Substitutions in a nanobody against a Rhodoblastus HPt domain-containing protein

Target, the HPt domain-containing protein (possibly a single domain of it): MSLAHDEQNRSAPSCPIDLVHLSRQTMGDRALEHEVLALFERQASHIGGKLTTLETGADHVVRADLAHKLKGSARAVGAFAVAKAAENYEHSARAGLMRAMDSRQLQEALAEALGALRELNG

Starting nanobody, numbered sequentially along the chain: QVQLVESGGGLVQAGGSLRLSCTASGYTFSSYSMAWYRQAPGKERELVAAITSRRYTNYADSVKGRFTISRDNTKNTVSLQMDSLKPEDTAVYYCNAFKWNSSTRTATEFWGQGTQVTVSS

Modelled complex:
């Protein structure tokens, strides 16, 4: 009995990249939008990968500085969930309190934003 | 050859509702991001609502909670349900379809001709 899935009654979720914010920042210039998104994709992938490699026992200052950079880049393109998760991660890392929950929340936000970027960039 | 045709505009009193519809022809609708833009007299055109091919949405702050974008890929239609309309929503509303091809770094973008929405006080 495979009564598998039920996707019909779901509300439409917010895009992990705020397209209205992006449109305002670029004045609606489609080429500029995609250049900015491509830059963010490279930076987010790089930082996300480094943070995974540094998972535990790593220099908390290095983690905090990487999260700080990611936070700024994410705000610029409208990836506000990534920005918030990076902010929380930065605060925990600077306090020397690296928690699995903060890492998980950041990686989930990154995965959603990078997935949306692949769709938008074709 | 490729066309977006809007409908559903008109005159409505403040507090009222309208539903805009945009039907696409001549291309594969399901792979495009769809959007509604608006332009009021003397203002720049602004993005009001967008819906991606996977049905993720974003709204301008000025319309959040009042407007809802949706798409029907079997009918090649994107819709904008506009509730609690205000005089400030008066504008020409344009349907837009967009897809970026990152391997060629080119964009494919189509615009409708626009439909007038007028909200009287």
């Amino acid at each position: 009995m495979s009564l598998a899935h039920d996707e019909q009654n779901r509300s439409a979720p917010s895009c992990p990249i705020d397209l209205v914010h992006l449109s305002r920042q670029t004045m609606g210039d489609r080429a500029l939008e995609h250049e900015v998104l491509a830059l963010f994709e490279r930076q987010a992938s790089h930082i996300g990968g480094k943070l995974t490699t540094l998972e535990t026992g790593a220099d908390h200052v290095v983690r905090a500085d990487l999260a700080h950079k990611l936070k700024g880049s994410a705000r610029a393109v409208g990836a506000f969930a990534v920005a918030k998760a990076a902010e929380n991660y930065e605060h925990s890392a600077r306090a020397g309190l690296m928690r699995a929950m903060d890492s998980r929340q950041l990686q989930e936000a990154l995965a959603e934003a990078l997935g949306a970027l692949r769709e938008l960039n074709g | 050859q490729v066309q977006l045709v809007e409908s559903g505009g008109g005159l409505v009193q403040a507090g009222g509702s309208l539903r805009l519809s945009c039907t696409a022809s001549g291309y594969t609708f399901s792979s495009y991001s769809m959007a509604w833009y608006r332009q009021a007299p003397g203002k720049e055109r602004e993005l009001v609502a967008a819906i991606t091919s996977r049905r993720y949405t974003n709204y301008a702050d000025s319309v959040k909670g009042r407007f809802t974008i949706s798409r029907d890929n079997t009918k090649n239609t994107v819709s904008l349900q506009m509730d609690s309309l205000k005089p400030e929503d008066t504008a020409v509303y344009y349907c837009n379809a967009f897809k970026w091809n990152s391997s060629t770094r080119t964009a494919t973008e189509f615009w409708g001709q626009g439909t007038q929405v007028t909200v009287s006080s």

All structures and binding outcomes here were predicted by computation, and none was measured.

Step 1. Changing N to V at CDR2 position 58 greatly reduced predicted binding. N58 had hydrogen-bonded to the backbone of target C15 and L19 and rested against D18 and L19. The variant could not be placed reliably on the target, possibly because valine lacks the amide that made those bonds. The starting design remained the incumbent.

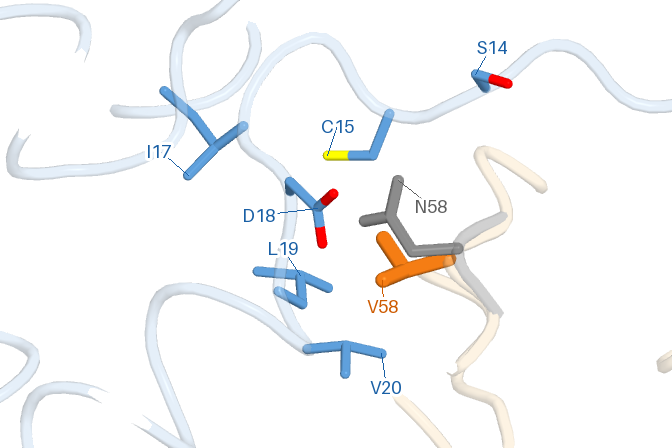
N to V at position 58, overlaid on the earlier pose near target C15, D18 and L19, with the old side chain gray, the new one orange and target residues blue. The close-ups each come from a single predicted structure, whose polar contacts are dashed; a bond that most other predictions lack is treated as absent in the text.

Step 2. With T to K at CDR2 position 52, the design ranked far lower and was dropped. T52 had hydrogen-bonded to target E119, whereas the variant had no dependable pose. Lysine complements glutamate in charge, but may be too long for this site.

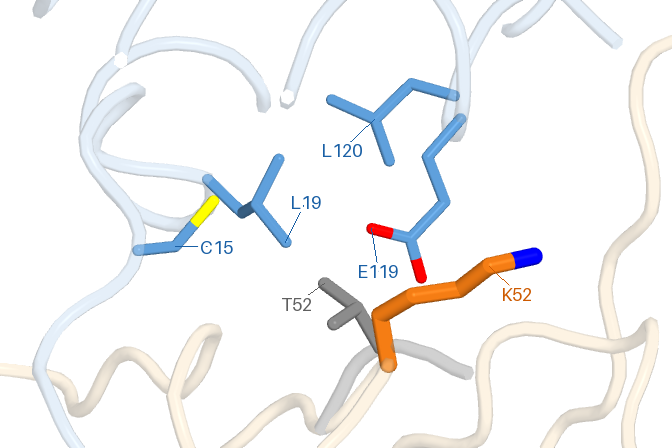
T to K at position 52, overlaid on the earlier pose near target C15, L19, E119 and L120.

Step 3. Substituting N to R at CDR3 position 101 improved predicted binding, giving a new incumbent. N101 had made no lasting contact, and arginine only grazed target H34 and G122. The benefit may have been indirect: neighbouring W100 left target N121 and settled against L19, E33 and L37, although binder N58 lost its packing with L19.

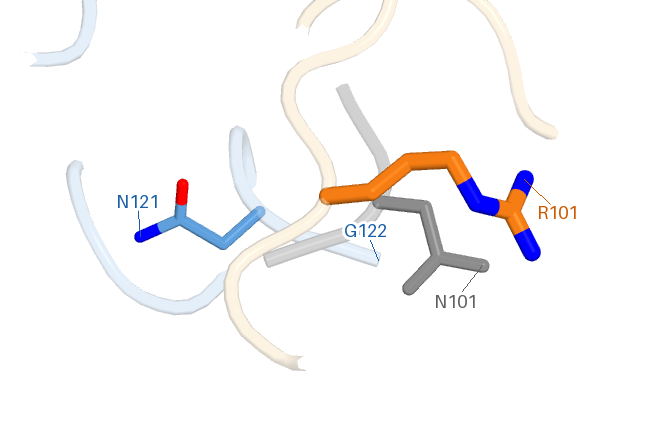
N to R at position 101, with target N121 and G122.

Step 4. N to R at position 96 and F to Y at position 98, both in CDR3, weakened the modelled interaction and were discarded. N96 had hydrogen-bonded to target R30; arginine instead brought a positive charge close to it. Y98 still lay against R30 and added packing and a hydrogen bond with target H34. Repulsion is a plausible cause, but the substitutions were not separated.

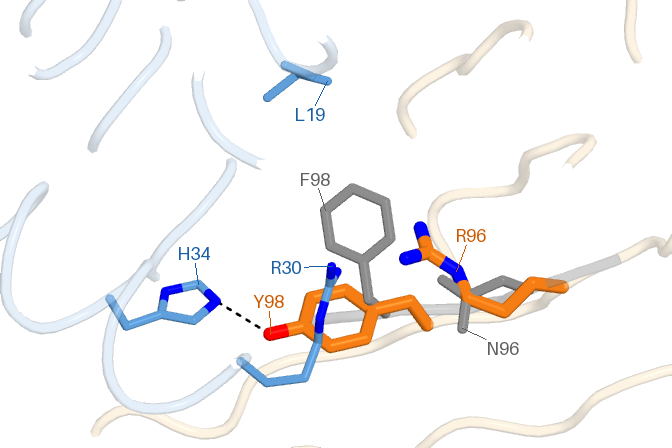
N to R at position 96 and F to Y at position 98, with target L19, R30 and H34.

Step 5. Predicted binding was essentially unchanged by I to N at position 51 with T to S at position 57, and the incumbent stayed. Neither residue at 51 steadily contacted the target. S57 preserved the backbone-to-backbone hydrogen bonds with target P13 and C15, which do not directly involve the side chain.

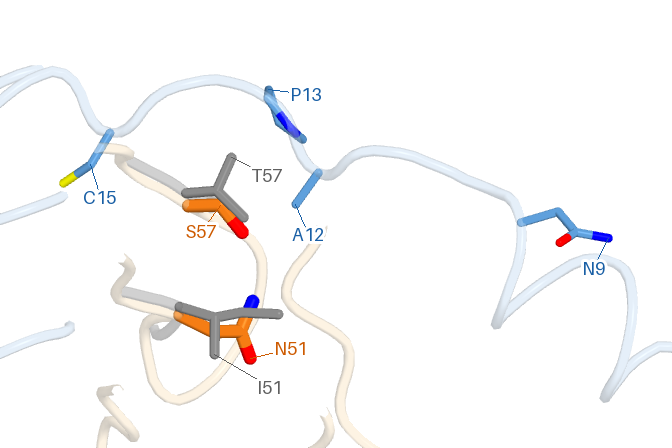
I to N at position 51 and T to S at position 57, with target A12, P13 and C15.

Step 6. A to R at position 50 with R to Y at position 55 made the modelled interface deteriorate sharply, and neither was kept. Like alanine, R50 touched target L19, but it also formed a salt bridge with E33 and approached the like-charged R30. Binder position 55 exchanged glancing contacts with target D6, A12 and P13 for packing against Q8. The pose shifted, and binder T52 lost its bond to E119. Crowding or repulsion at 50 may have contributed.

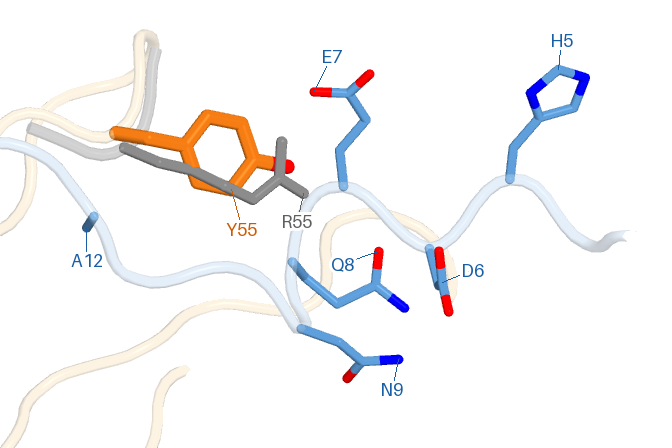
R to Y at position 55, with target D6, Q8 and A12.

Step 7. The pair I to K at position 51 and Y to R at position 56 ranked far below the incumbent and was rejected. K51 merely brushed target Q8 and A12. R56 kept tyrosine's contacts with target C15 and P16, lost P13, and formed salt bridges with E112 and E119. These apparently did not compensate for other losses, including the hydrogen bonds from binder T52 and R54 to E119.

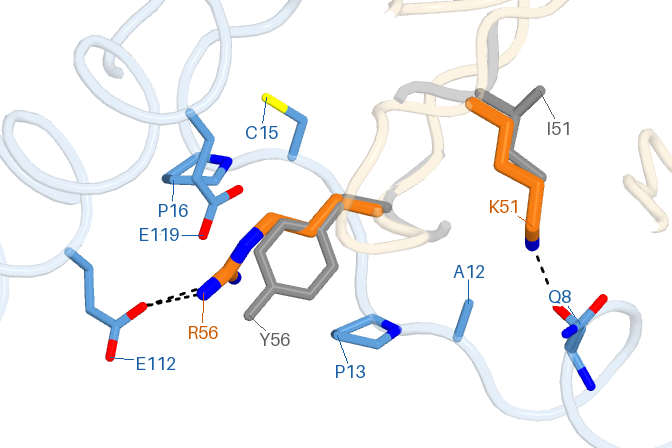
I to K at position 51 and Y to R at position 56, with target C15, P16, E112 and E119.

Step 8. S to D at CDR1 position 33 with R to Y at CDR2 position 54 reduced predicted binding, so the incumbent stood. Position 33 only skimmed target L120 before and after. Y54 still lay against target E119 but lacked the backbone hydrogen bond R54 had made. The pair also made the binder more negative near this glutamate, which may have been unfavorable.

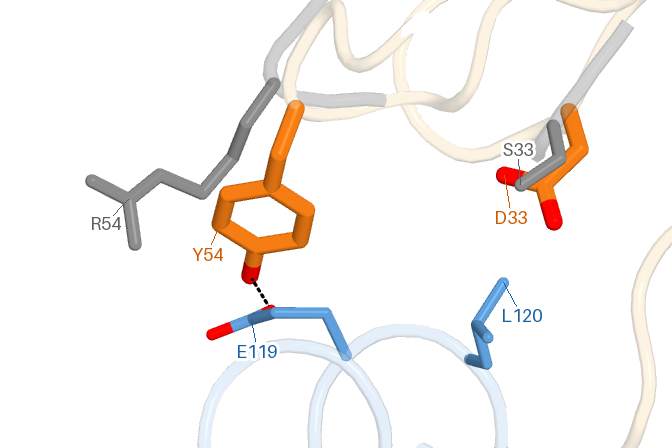
S to D at position 33 and R to Y at position 54, with target E119 and L120.

Step 9. The modelled interaction got weaker with F to L at position 98, which was not retained. Leucine still contacted target R30, but hydrogen bonds from binder N96 to R30, and from T52 and R54 to target E119, disappeared, although R54 gained a salt bridge there. Phenylalanine's flat ring may support the arginine, and the surrounding pose, better than a branched chain.

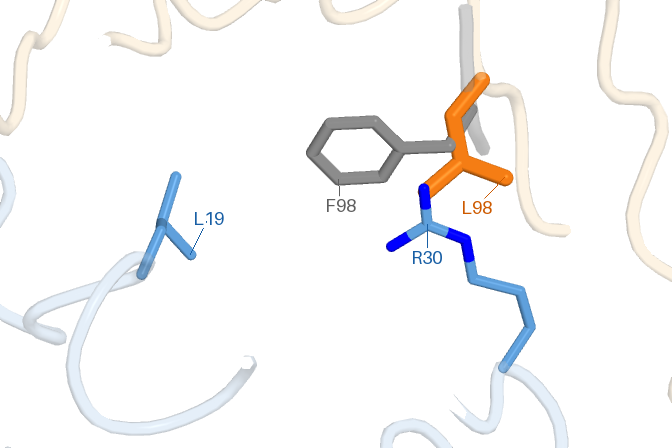
F to L at position 98, with target L19 and R30.

Step 10. E to D at CDR3 position 109 left the ranking about level and the incumbent in place. Aspartate maintained both the packing and the salt bridge with target R30, suggesting that either acidic side chain can reach it.

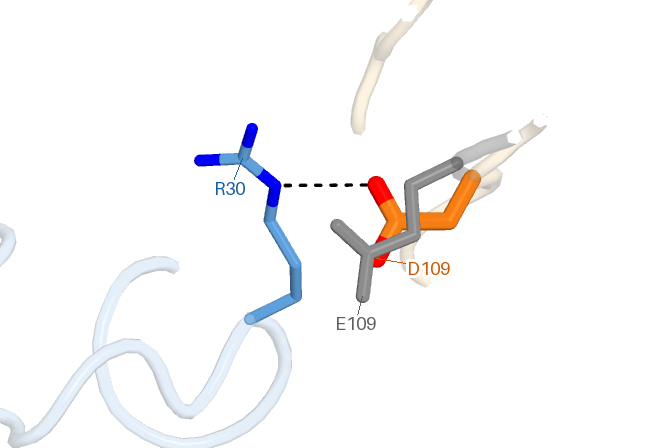
E to D at position 109, with target R30.

Step 11. S to A at position 53 with T to V at position 106 left predicted binding about the same and was not adopted. A53 hydrogen-bonded through its backbone to target E119, which serine had hardly contacted in the incumbent. V106 lost threonine's backbone bond to target H34, and binder S102 lost its bond to N121. Gains and losses may have balanced.

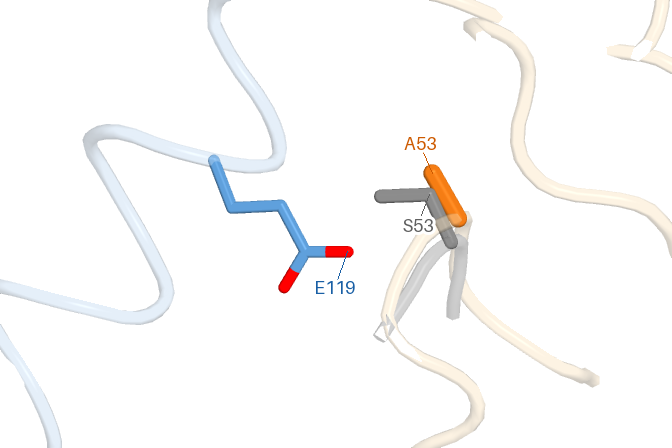
S to A at position 53, with target E119.

Step 12. After Y to H at position 56, the design ranked alongside the incumbent without replacing it. Histidine kept target P13 and C15, traded P16 for S14, and both touched and hydrogen-bonded to E119. A smaller polar ring thus seemed an adequate substitute.

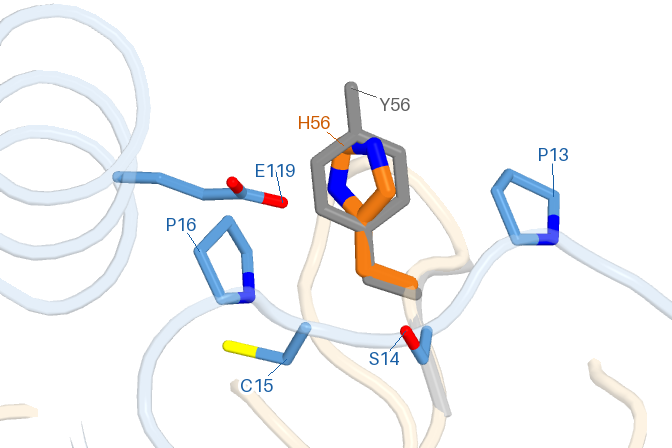
Y to H at position 56, with target P13, S14, C15, P16 and E119.

Step 13. R to K at position 54 with T to Y at position 106 made little difference to the modelled interaction, and neither was carried forward. Lysine preserved the positive charge, packing and backbone bond at target E119. Y106 lost the backbone bond to target H34 and made only marginal contact with it.

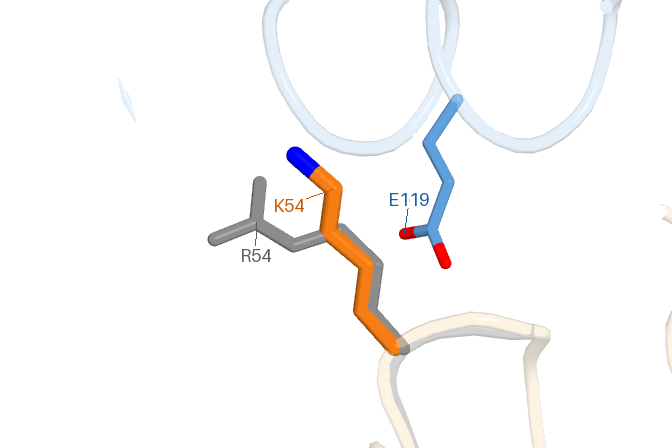
R to K at position 54, with target E119.

Step 14. Predicted binding was effectively unchanged with S to G at position 53, so serine stayed. Like alanine in step 11, glycine hydrogen-bonded to target E119 through its backbone, suggesting that the serine hydroxyl was dispensable.

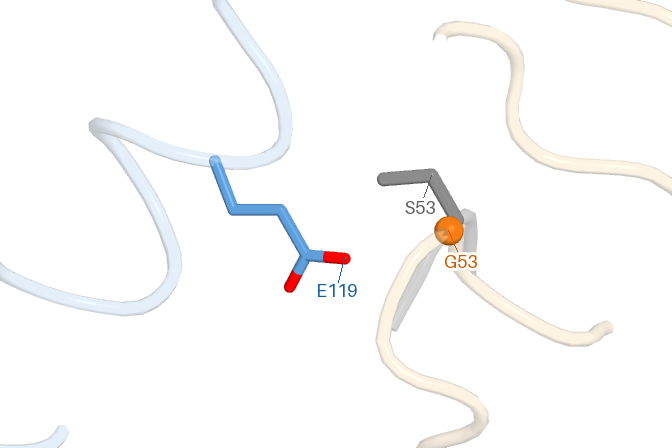
S to G at position 53, with target E119.

Step 15. W to Y at position 100 improved the modelled interface, and this variant became the incumbent. Tyrosine gave up tryptophan's contacts with target L19 and L22 and its hydrogen bond to the R30 backbone, but stayed against E33, H34, L37 and L120. It added a hydrogen bond to E33, packing with N121, and backbone pairing with L120 alongside that with G122. The smaller ring may fit better, with its hydroxyl suiting the glutamate.

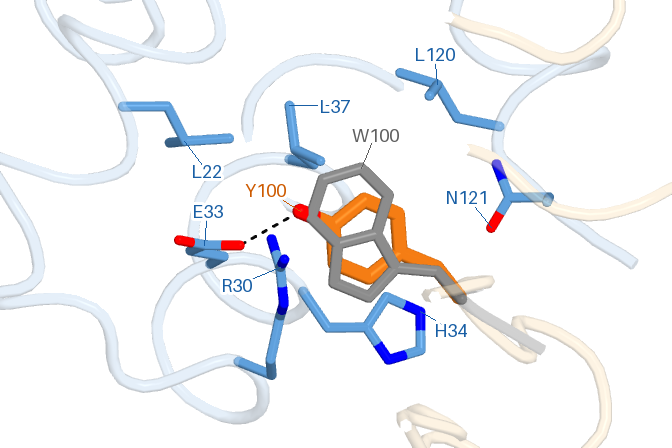
W to Y at position 100, with target E33, H34, L37, L120 and N121.

Step 16. N to D at position 96 with F to D at position 98 ranked far lower and was set aside. Both aspartates formed salt bridges with target R30, and D98 hydrogen-bonded to H34. However, binder Y100 lost its bond to E33, and S53 its backbone bond to E119. Removing the ring, or clustering acids near binder E109, may have outweighed the charge pairing.

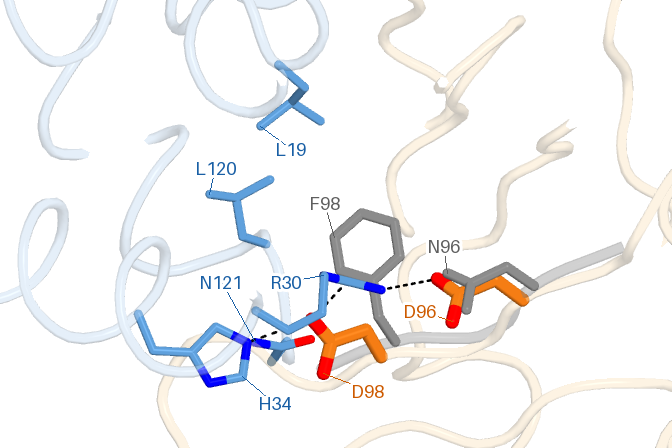
N to D at position 96 and F to D at position 98, with target R30 and H34.

Step 17. The modelled interaction got stronger with S to N at position 102 and T to S at position 106, and both were kept. N102 retained serine's hydrogen bond to target N121 and added one to H34. S106 exchanged the backbone bond to H34 for contact with target A31, while binder R105 came to rest against H34. The longer amide's bridging may have helped, though neither substitution was tested alone.

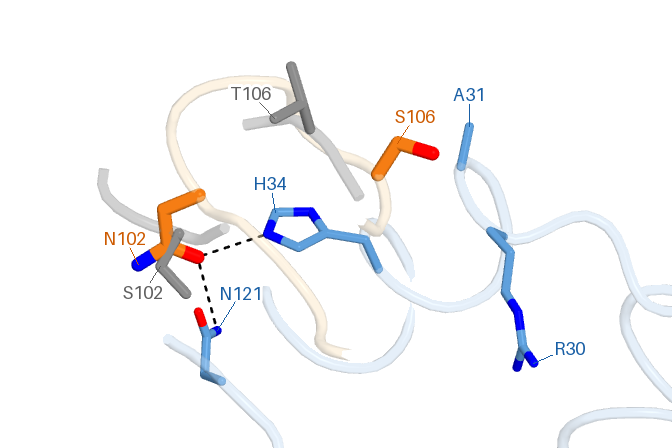
S to N at position 102 and T to S at position 106, with target A31, H34 and N121.

The best design carried W to Y at position 100, N to R at 101, S to N at 102 and T to S at 106, all in CDR3, and ranked far above the start.

Final sequence: QVQLVESGGGLVQAGGSLRLSCTASGYTFSSYSMAWYRQAPGKERELVAAITSRRYTNYADSVKGRFTISRDNTKNTVSLQMDSLKPEDTAVYYCNAFKYRNSTRSATEFWGQGTQVTVSS

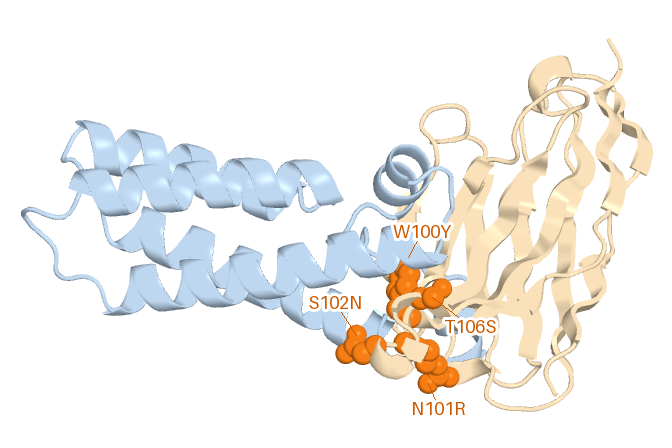
The final complex, with the target pale blue, the binder pale orange and side chains differing from the start as orange spheres.

For this target, the predictions favor a CDR2 with short polar T52 at target E119, an N58 amide facing the backbone of C15 and L19, and a ring at 56 against P13 and C15. Binder positions 53, 54 and 57 bond largely through their backbones and tolerated conservative changes. Framework L47 and small A50 cover target L19. Around target R30, the favored binder residues are hydrogen-bonding Y37 and N96, aromatic F98, and either acid at 109. Toward the target's H34 helix and C-terminal tail, the predictions favor Y100, R101, and N102 together with S106.

They disfavor lysine at 52, valine at 58 and leucine at 98, as well as the combinations that put arginine at 50, 56 or 96, tyrosine at 54, or aspartate at both 96 and 98. New salt bridges are best avoided where they come at the expense of the existing hydrogen bonds to target E119.